# Mutating a minibinder against a DUF4186 protein

The target was a DUF4186 domain-containing protein from Actinomycetes.

Target sequence: MTSSPDPRSLDQLLDALARQPFRARFHLRGRDRATAGLKGPATLRWHAYDLIAKRLAPAEPYKDGRQTPYRGHPVFVAQHATATCCRSCLQRWHGIPKGRTLTRDEHVYVVDVICHWIAREMAGGAFSGQDPCRADPDHEIS

Starting minibinder: PRRVKLRYVGFEYTLEEDEEHFEDNYHLLLEMLMDYQEKSGPNVILVLPGGIPVTKEMLMEYLDEDDEEKLREIARRFLEYLIDEAERRASQ

This is the structural model for those sequences.
Amino acid sequence: MTSSPDPRSLDQLLDALARQPFRARFHLRGRDRATAGLKGPATLRWHAYDLIAKRLAPAEPYKDGRQTPYRGHPVFVAQHATATCCRSCLQRWHGIPKGRTLTRDEHVYVVDVICHWIAREMAGGAFSGQDPCRADPDHEIS
Amino acid sequence: PRRVKLRYVGFEYTLEEDEEHFEDNYHLLLEMLMDYQEKSGPNVILVLPGGIPVTKEMLMEYLDEDDEEKLREIARRFLEYLIDEAERRASQ
Repeated sequence: MTSSPDPRSLDQLLDALARQPFRARFHLRGRDRATAGLKGPATLRWHAYDLIAKRLAPAEPYKDGRQTPYRGHPVFVAQHATATCCRSCLQRWHGIPKGRTLTRDEHVYVVDVICHWIAREMAGGAFSGQDPCRADPDHEIS
Repeated sequence: PRRVKLRYVGFEYTLEEDEEHFEDNYHLLLEMLMDYQEKSGPNVILVLPGGIPVTKEMLMEYLDEDDEEKLREIARRFLEYLIDEAERRASQ
């Protein structure tokens, strides 16, 4: 899972994140959604790479004592939704150990996760993201 | 400032009360709290000032409102709980 991820594996991880109540609350809306649309995927990827290099990649990224903002840039929203917001969350969800600088492959992986989430968010306009027949009975069999 | 070492999903974390380290971890603390509440059932884990229990619905409401001050306070209370529990266990 630490190399270039299969898109289906990444979708499964993002689906698991979307089921965690804290992570499920982060969505692109308002100004952040407008910014994502205006800048487009290529520009956002470069922004993500730069922001991650400065704010997450160092071995001790919070020397200024500030957590990733909740809003103000589409990448920040994505970081909270994907648990790439801090090294402790990155370790829990992505298995990347804290205490050392991210490798180049790990840096690229984090950017891929962020950009994939943003792309899913911008493509999704559905009200619920689930079947309108949401009354799926509790299937204990599966 | 006090601290606690704990294992969470295969990794060991040292969680500390000092503001700089707290800021690094408070989202993880909120995530842990929500997982803890789900596994513990309807038990009230934390009580905010004024006797208000912390519930999943309250956390979701504060997230919807971007109420960082309340979210930090809840995370601090949960960290205090974890430290107190660790100290209680060490004294047994």

All structures and binding outcomes here are computer predictions, not measurements.

## 1. Glu23 to Lys, Lys56 to Glu and Leu71 to Met

The binder's Glu23, in helix 1, grazed target Arg66 and Gln67, while Lys56, in helix 2, grazed target Pro21. Leu71, in helix 3, packed against target Tyr70.

In silico, this variant's affinity declined steeply relative to the starting design, which remained the incumbent. The complex could not be modelled reliably. Lys23 may have repelled target Arg66, but any of the mutations could have been responsible.

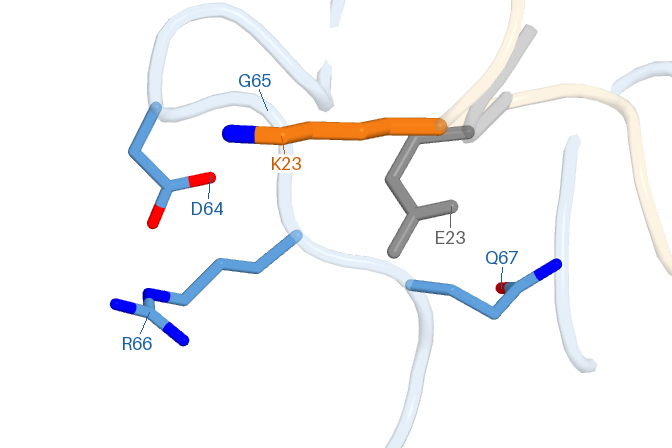
Glu23 to Lys, overlaid on the earlier pose near target Arg66 and Gln67, with the old side chain gray, the new one orange and target residues blue. Here and below, any dashes link polar atoms that lie close in one sampled model; the discussion ignores those that don't recur across predictions.

## 2. Leu71 to Pro

This variant changed only Leu71, which lay against target Tyr70 early in the binder's helix 3.

The mutation improved predicted binding, and the variant became the incumbent. Pro71 only brushed Tyr70. Binder Glu68 left that ring for a salt bridge with target Arg66, and binder His27 lost its hydrogen bond to Tyr70. Proline restricts the backbone, so it may have set the start of the helix in a position that suited the new charge pair.

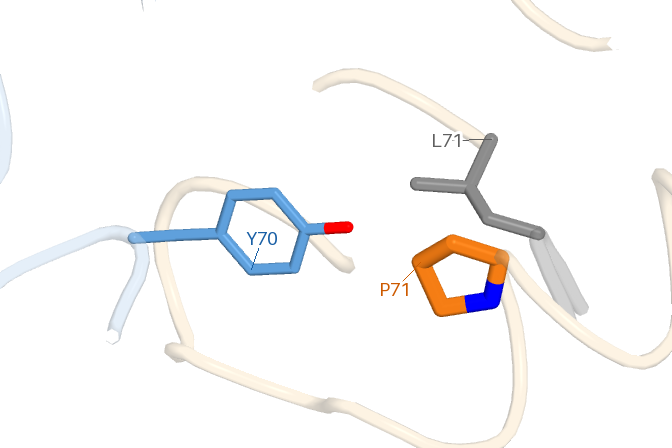
Leu71 to Pro, beside target Tyr70.

## 3. Leu30 to Phe and Glu68 to Tyr

In helix 1, the binder's Leu30 packed against target Phe22. Glu68, in helix 3, formed the salt bridge with target Arg66.

For this variant, predicted affinity fell sharply, and the incumbent stood. No dependable binding mode emerged. Tyrosine could not replace the negative charge, and phenylalanine may have crowded Phe22, but the two effects could not be separated.

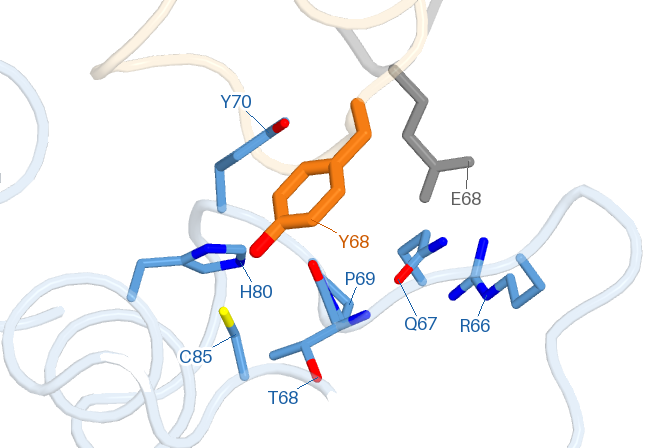
Glu68 to Tyr, overlaid on the earlier pose among target residues including Arg66, Tyr70 and His80.

## 4. Tyr8 to Leu, Leu28 to Met and Glu38 to Gln

Tyr8, in the binder's first strand, made marginal contact with target Gln20. In helix 1, Leu28 rested on target Arg92 and Glu38 on target Pro21.

Computed affinity dropped far below the incumbent's, and the mutations were discarded. The binder's placement became uncertain. Swapping leucine for the more flexible methionine might have loosened the packing on Arg92, although nothing singled out that change.

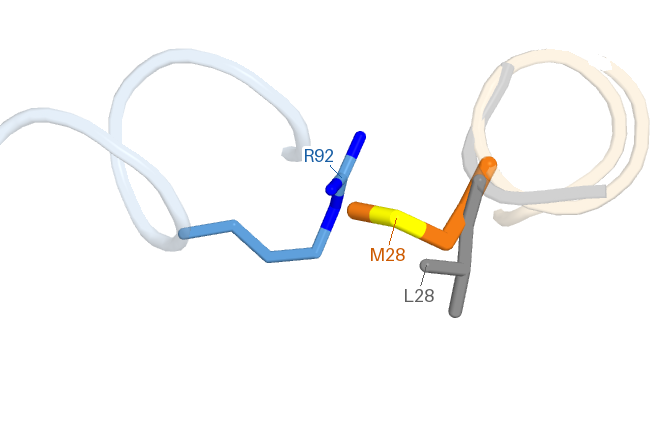
Leu28 to Met, overlaid on the earlier pose beside target Arg92.

## 5. Phe11 to Lys, Tyr26 to Leu and Met34 to Glu

The binder's Phe11, in strand 2, had no consistent target contact. In helix 1, Tyr26 packed against target Gln67, and Met34 covered target Pro21 and Phe22.

This combination severely impaired predicted binding and was dropped. It yielded no trustworthy pose. Putting a carboxylate against nonpolar rings was one plausible cost, and losing two aromatic side chains was another.

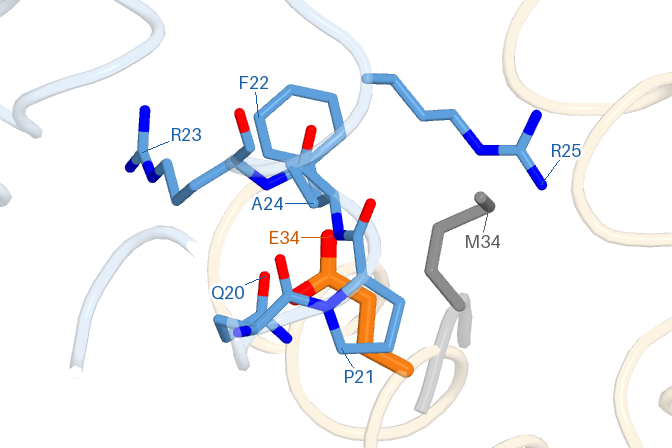
Met34 to Glu, overlaid on the earlier pose near target Gln20 through Arg25.

## 6. Tyr26 to Phe and Lys56 to Asp

The binder's Tyr26 leaned on target Gln67, while Lys56, in helix 2, had no persistent partner on the target.

Predicted affinity declined greatly, leaving the incumbent in place. Again the binding geometry was unresolved. Tyr26 had hydrogen-bonded to target Tyr70 in the starting design, so its hydroxyl may have mattered. However, variant 1 had also fared badly with an acid at position 56.

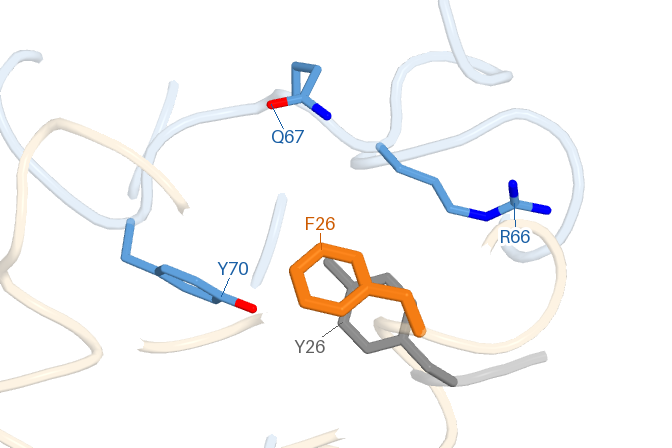
Tyr26 to Phe, near target Arg66, Gln67 and Tyr70.

## 7. Asp66 to Leu

From the loop between helices 2 and 3, the binder's Asp66 hydrogen-bonded to the backbone of target Tyr70 and packed against target Arg71.

In silico, the Leu66 variant bound far more weakly than the incumbent and was set aside. It had no well-defined position on the target. Leucine's side chain cannot form hydrogen bonds, so the mutation probably removed a polar anchor for the loop.

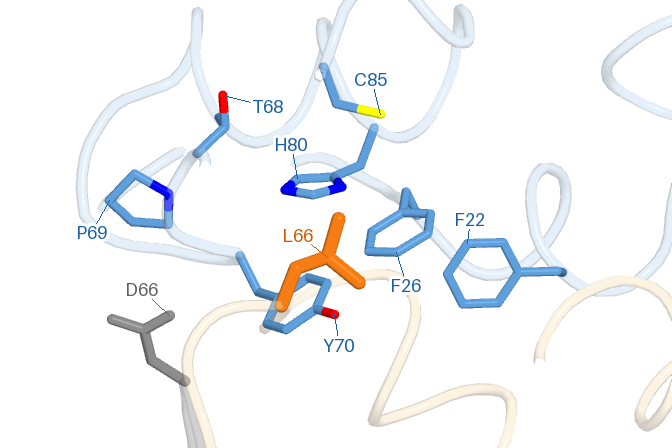
Asp66 to Leu, overlaid on the earlier pose among target residues including Phe26, Pro69 and Tyr70.

## 8. Glu23 to Asn

In the incumbent, Glu23 of helix 1 made no lasting contact with the target.

The mutation strengthened predicted binding and was carried forward. Asn23 packed against target Arg66. Elsewhere, binder Tyr13 settled onto target Arg92, and binder His27 regained its hydrogen bond to target Tyr70. The shorter, neutral side chain may have let helix 1 seat more closely.

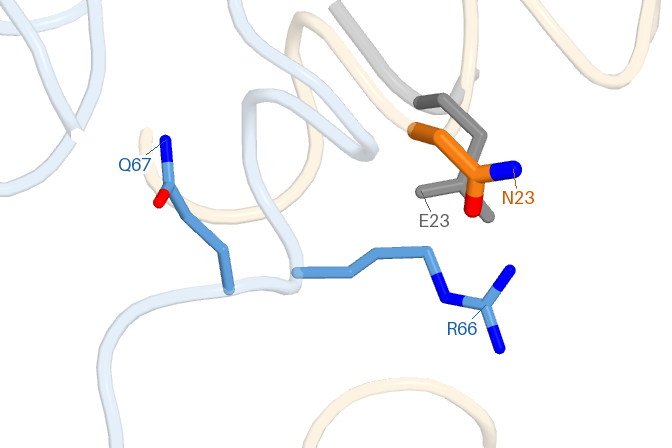
Glu23 to Asn, beside target Arg66 and Gln67.

## 9. Leu63 to Ile and Asp67 to Ala

The binder's Leu63, in helix 2, packed against target Phe22 and Tyr70. Asp67, in the following loop, just reached Tyr70.

For this pair, computed affinity declined, and neither mutation was kept. Ile63 retained leucine's partners and added target Phe26, while Ala67 had no steady contact. Binder His27 lost its hydrogen bond to Tyr70, and binder Glu31 stopped packing on target Trp93. Those losses may have outweighed the added packing, though neither mutation was isolated as the cause.

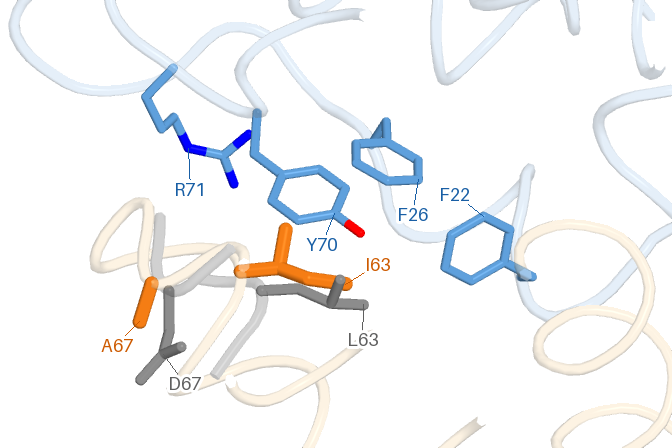
Leu63 to Ile and Asp67 to Ala, with target Phe22, Phe26, Tyr70 and Arg71.

## 10. Asp35 to Asn and Pro71 to Val

Asp35, in the binder's helix 1, lay against target Pro21. Pro71, in helix 3, no longer touched the target consistently.

Modelled affinity fell well below that of the incumbent, which was retained. Yet Asn35 kept Pro21 and hydrogen-bonded to target Gln20, while Val71 packed on target Tyr70. Binder Glu31 lost its hold on Gln20, and binder His27 left target Phe22. Given variant 2, removing the proline may have cost more than valine's packing could repay.

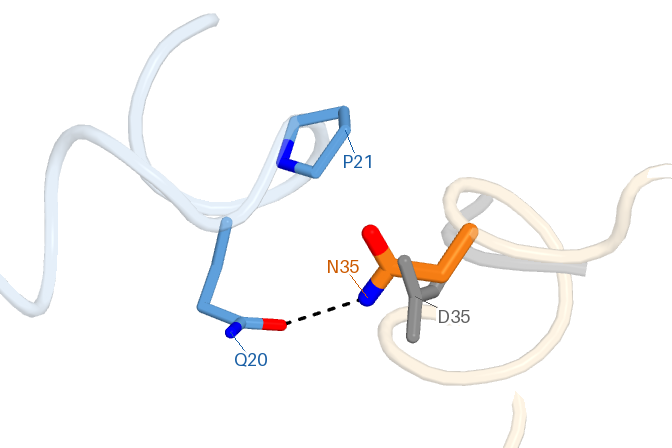
Asp35 to Asn, beside target Gln20 and Pro21.

## 11. Met34 to Val and Glu69 to Gln

The binder's Met34 spanned target Pro21, Phe22 and Arg25. Glu69, in helix 3, formed a salt bridge with target Arg66.

Together these mutations greatly weakened predicted binding, so the incumbent stayed. Val34 touched the same residues as methionine, but Gln69 lost hold of Arg66, as did binder Arg72. Binder Glu38 gained a salt bridge to Arg25, while packing on Phe22 and target Trp93 thinned elsewhere. The missing charge was a plausible cause, as was valine's poor fit to a helix.

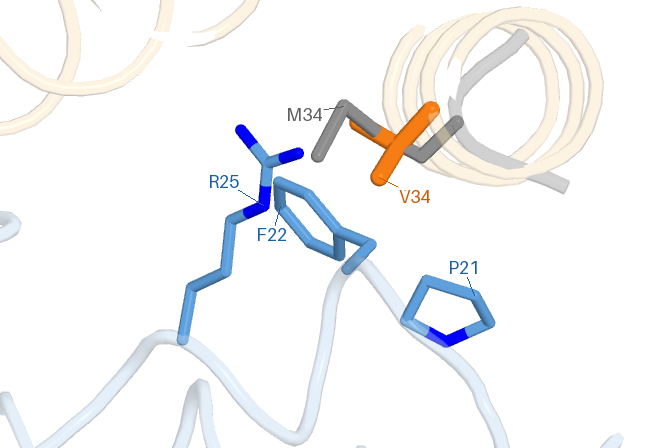
Met34 to Val, against target Pro21, Phe22 and Arg25.

## 12. Asp24 to Arg and Asp35 to Asn

In helix 1, the binder's Asp24 formed a salt bridge with target Lys98 and a backbone hydrogen bond with target Ser88, but sat near the like-charged target Asp64. Asp35 packed on target Pro21.

Predicted affinity improved, and this variant became the incumbent. Arg24 kept the Ser88 bond, traded Lys98 for a salt bridge with target Glu60, and packed against target Asp64. Asn35 hydrogen-bonded to target Gln20. Binder Asn25 gained a hydrogen bond to Ser88, and binder His27 shifted from target Cys89 toward Gly65 and Tyr70. Relieving the repulsion between acids probably helped, although Arg24 was never tested alone.

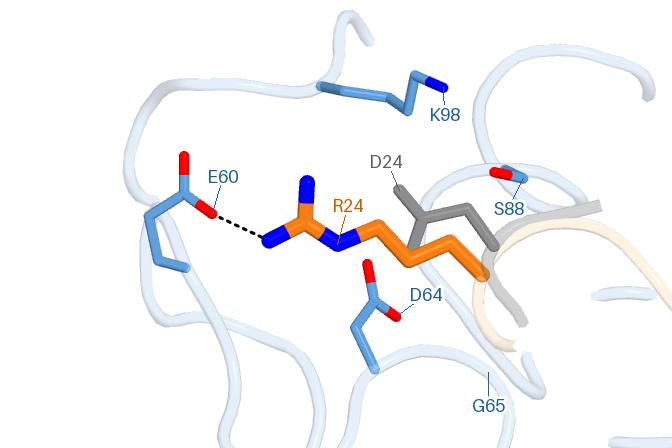
Asp24 to Arg, among target Glu60, Asp64, Gly65, Ser88 and Lys98.

## 13. Tyr26 to Arg

Tyr26, in the binder's helix 1, now hydrogen-bonded to target Tyr70.

In silico, the Arg26 variant's affinity was far lower than the incumbent's, and tyrosine was kept. No convincing complex was obtained. Arginine may have been repelled by target Arg66, but the uncharged replacements in variants 5 and 6 had also accompanied large losses. A need for tyrosine's ring and hydroxyl together would fit all three.

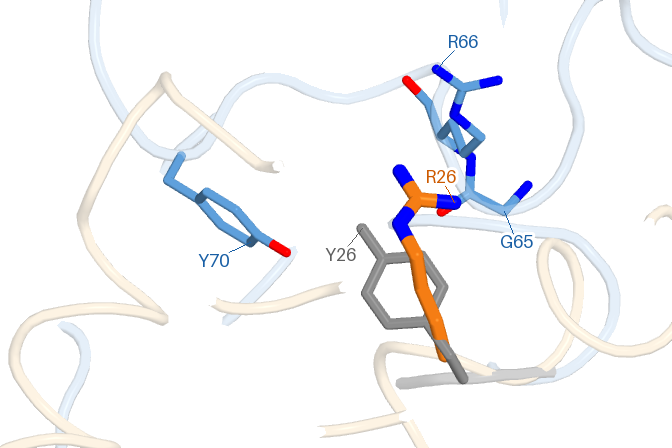
Tyr26 to Arg, overlaid on the earlier pose near target Gly65, Arg66 and Tyr70.

## 14. Arg72 to Lys

The binder's Arg72, in helix 3, packed against target Arg66 despite their shared positive charge.

This conservative mutation badly impaired predicted binding and was not adopted. The pose could not be established. Arginines can stack their flat guanidinium groups, so lysine may have kept the repulsion while losing the packing that offset it.

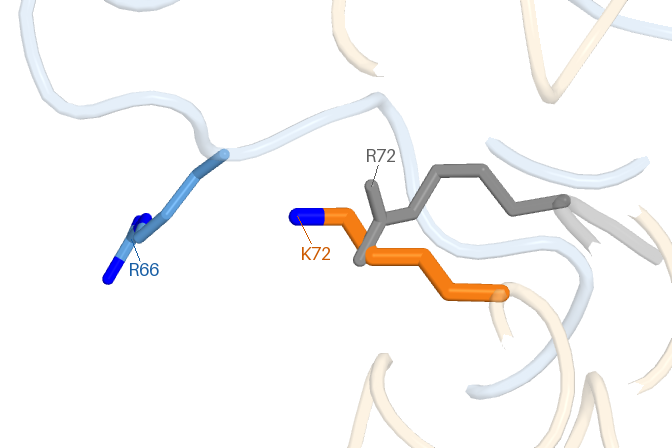
Arg72 to Lys, beside target Arg66.

## 15. Leu6 to Ile and Ser40 to Met

Neither Leu6, in the binder's first strand, nor Ser40, in helix 1, made steady contact with the target.

For this variant, computed affinity dropped steeply, and the incumbent held. The new side chains did not engage the target either, but the binder shifted. Its Asp64 lost a salt bridge to target Arg71, and its Asp66 lost both Tyr70 and Arg71 of the target. Altered packing within the binder may have been responsible, as direct contacts offered no explanation.

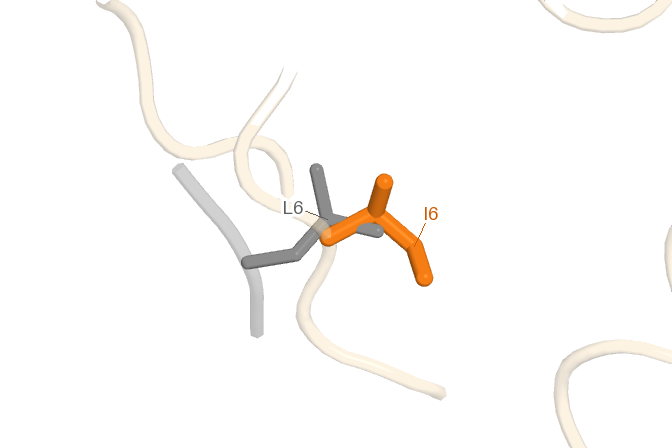
Leu6 to Ile, with no target residue close enough to be drawn.

## 16. Val9 to Gln, Met60 to Asp and Leu63 to Ile

Val9, in a binder loop, packed against target Arg92. In helix 2, Met60 rested on target Arg25, and Leu63 on target Phe22, Phe26 and Tyr70.

Modelled affinity rose above the incumbent's, and all three mutations were carried forward. Gln9 left the interface, Asp60 formed a salt bridge with Arg25, and Ile63 packed on Arg25, Phe26 and Tyr70. Binder Lys56 and Leu59 picked up Arg25 and Phe22, respectively, while binder His27 returned to target Cys89. The new charge pair was a likely contributor, though not an isolated one. Ile63 had also appeared in variant 9, so its own value remained unclear.

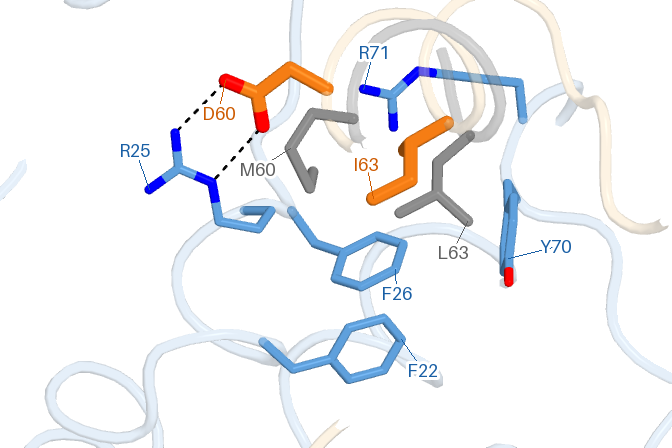
Leu63 to Ile and Met60 to Asp, with target Phe22, Arg25, Phe26, Tyr70 and Arg71.

## 17. Arg72 to Asp

The binder's Arg72 still lay against the like-charged target Arg66.

Reversing its charge sharply reduced predicted binding, and the incumbent was unchanged. The variant had no credible pose. Since lysine had also fared poorly, arginine's reach and shape probably mattered more than charge alone.

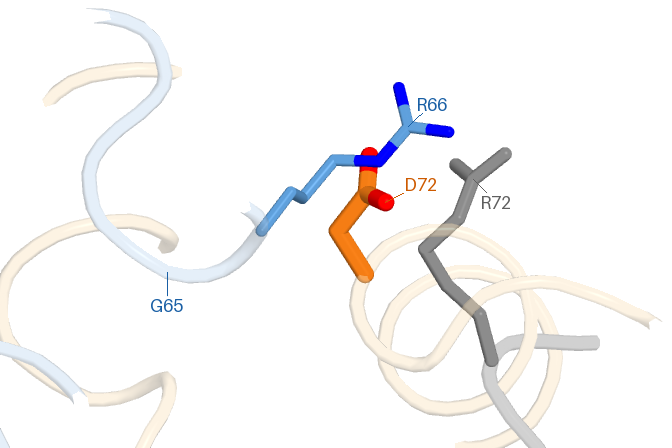
Arg72 to Asp, overlaid on the earlier pose near target Gly65 and Arg66.

## What the target wants from a binder

Variant 16 was the best overall, with a confidently modelled interface and far better predicted binding than the start. It carried Gln9, Asn23, Arg24, Asn35, Asp60, Ile63 and Pro71.

Final sequence: PRRVKLRYQGFEYTLEEDEEHFNRNYHLLLEMLMNYQEKSGPNVILVLPGGIPVTKEMLDEYIDEDDEEKPREIARRFLEYLIDEAERRASQ

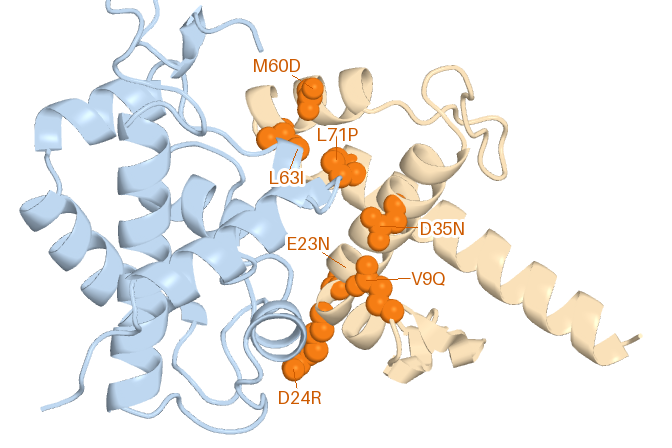
The final complex, with the target pale blue, the binder pale orange and side chains that differ from the start as orange spheres.

The predictions favor nonpolar side chains at binder positions 30, 34, 59 and 63, covering target Pro21, Phe22, Phe26 and Tyr70. Beside them, binder Glu31, which was never mutated, paired with target Arg23 and Arg92 and hydrogen-bonded to Trp93.

Around that center, they favor acids facing the target's arginines: binder Asp60 at Arg25, Asp64 at Arg29 and Arg71, and Glu68 and Glu69 at Arg66. The target's acidic Glu60 and Asp64 appeared to suit arginine at binder position 24. The support was most direct for binder Asn23, Tyr26, Asp66, Pro71 and Arg72, each tested by a single mutation.

The predictions argue against a nonpolar residue at binder position 66, arginine at 26, and lysine or aspartate at 72. Less certainly, they discourage removing the acids of helix 3, placing an acid at 34 or 56, and assuming that positions away from the interface are free to change.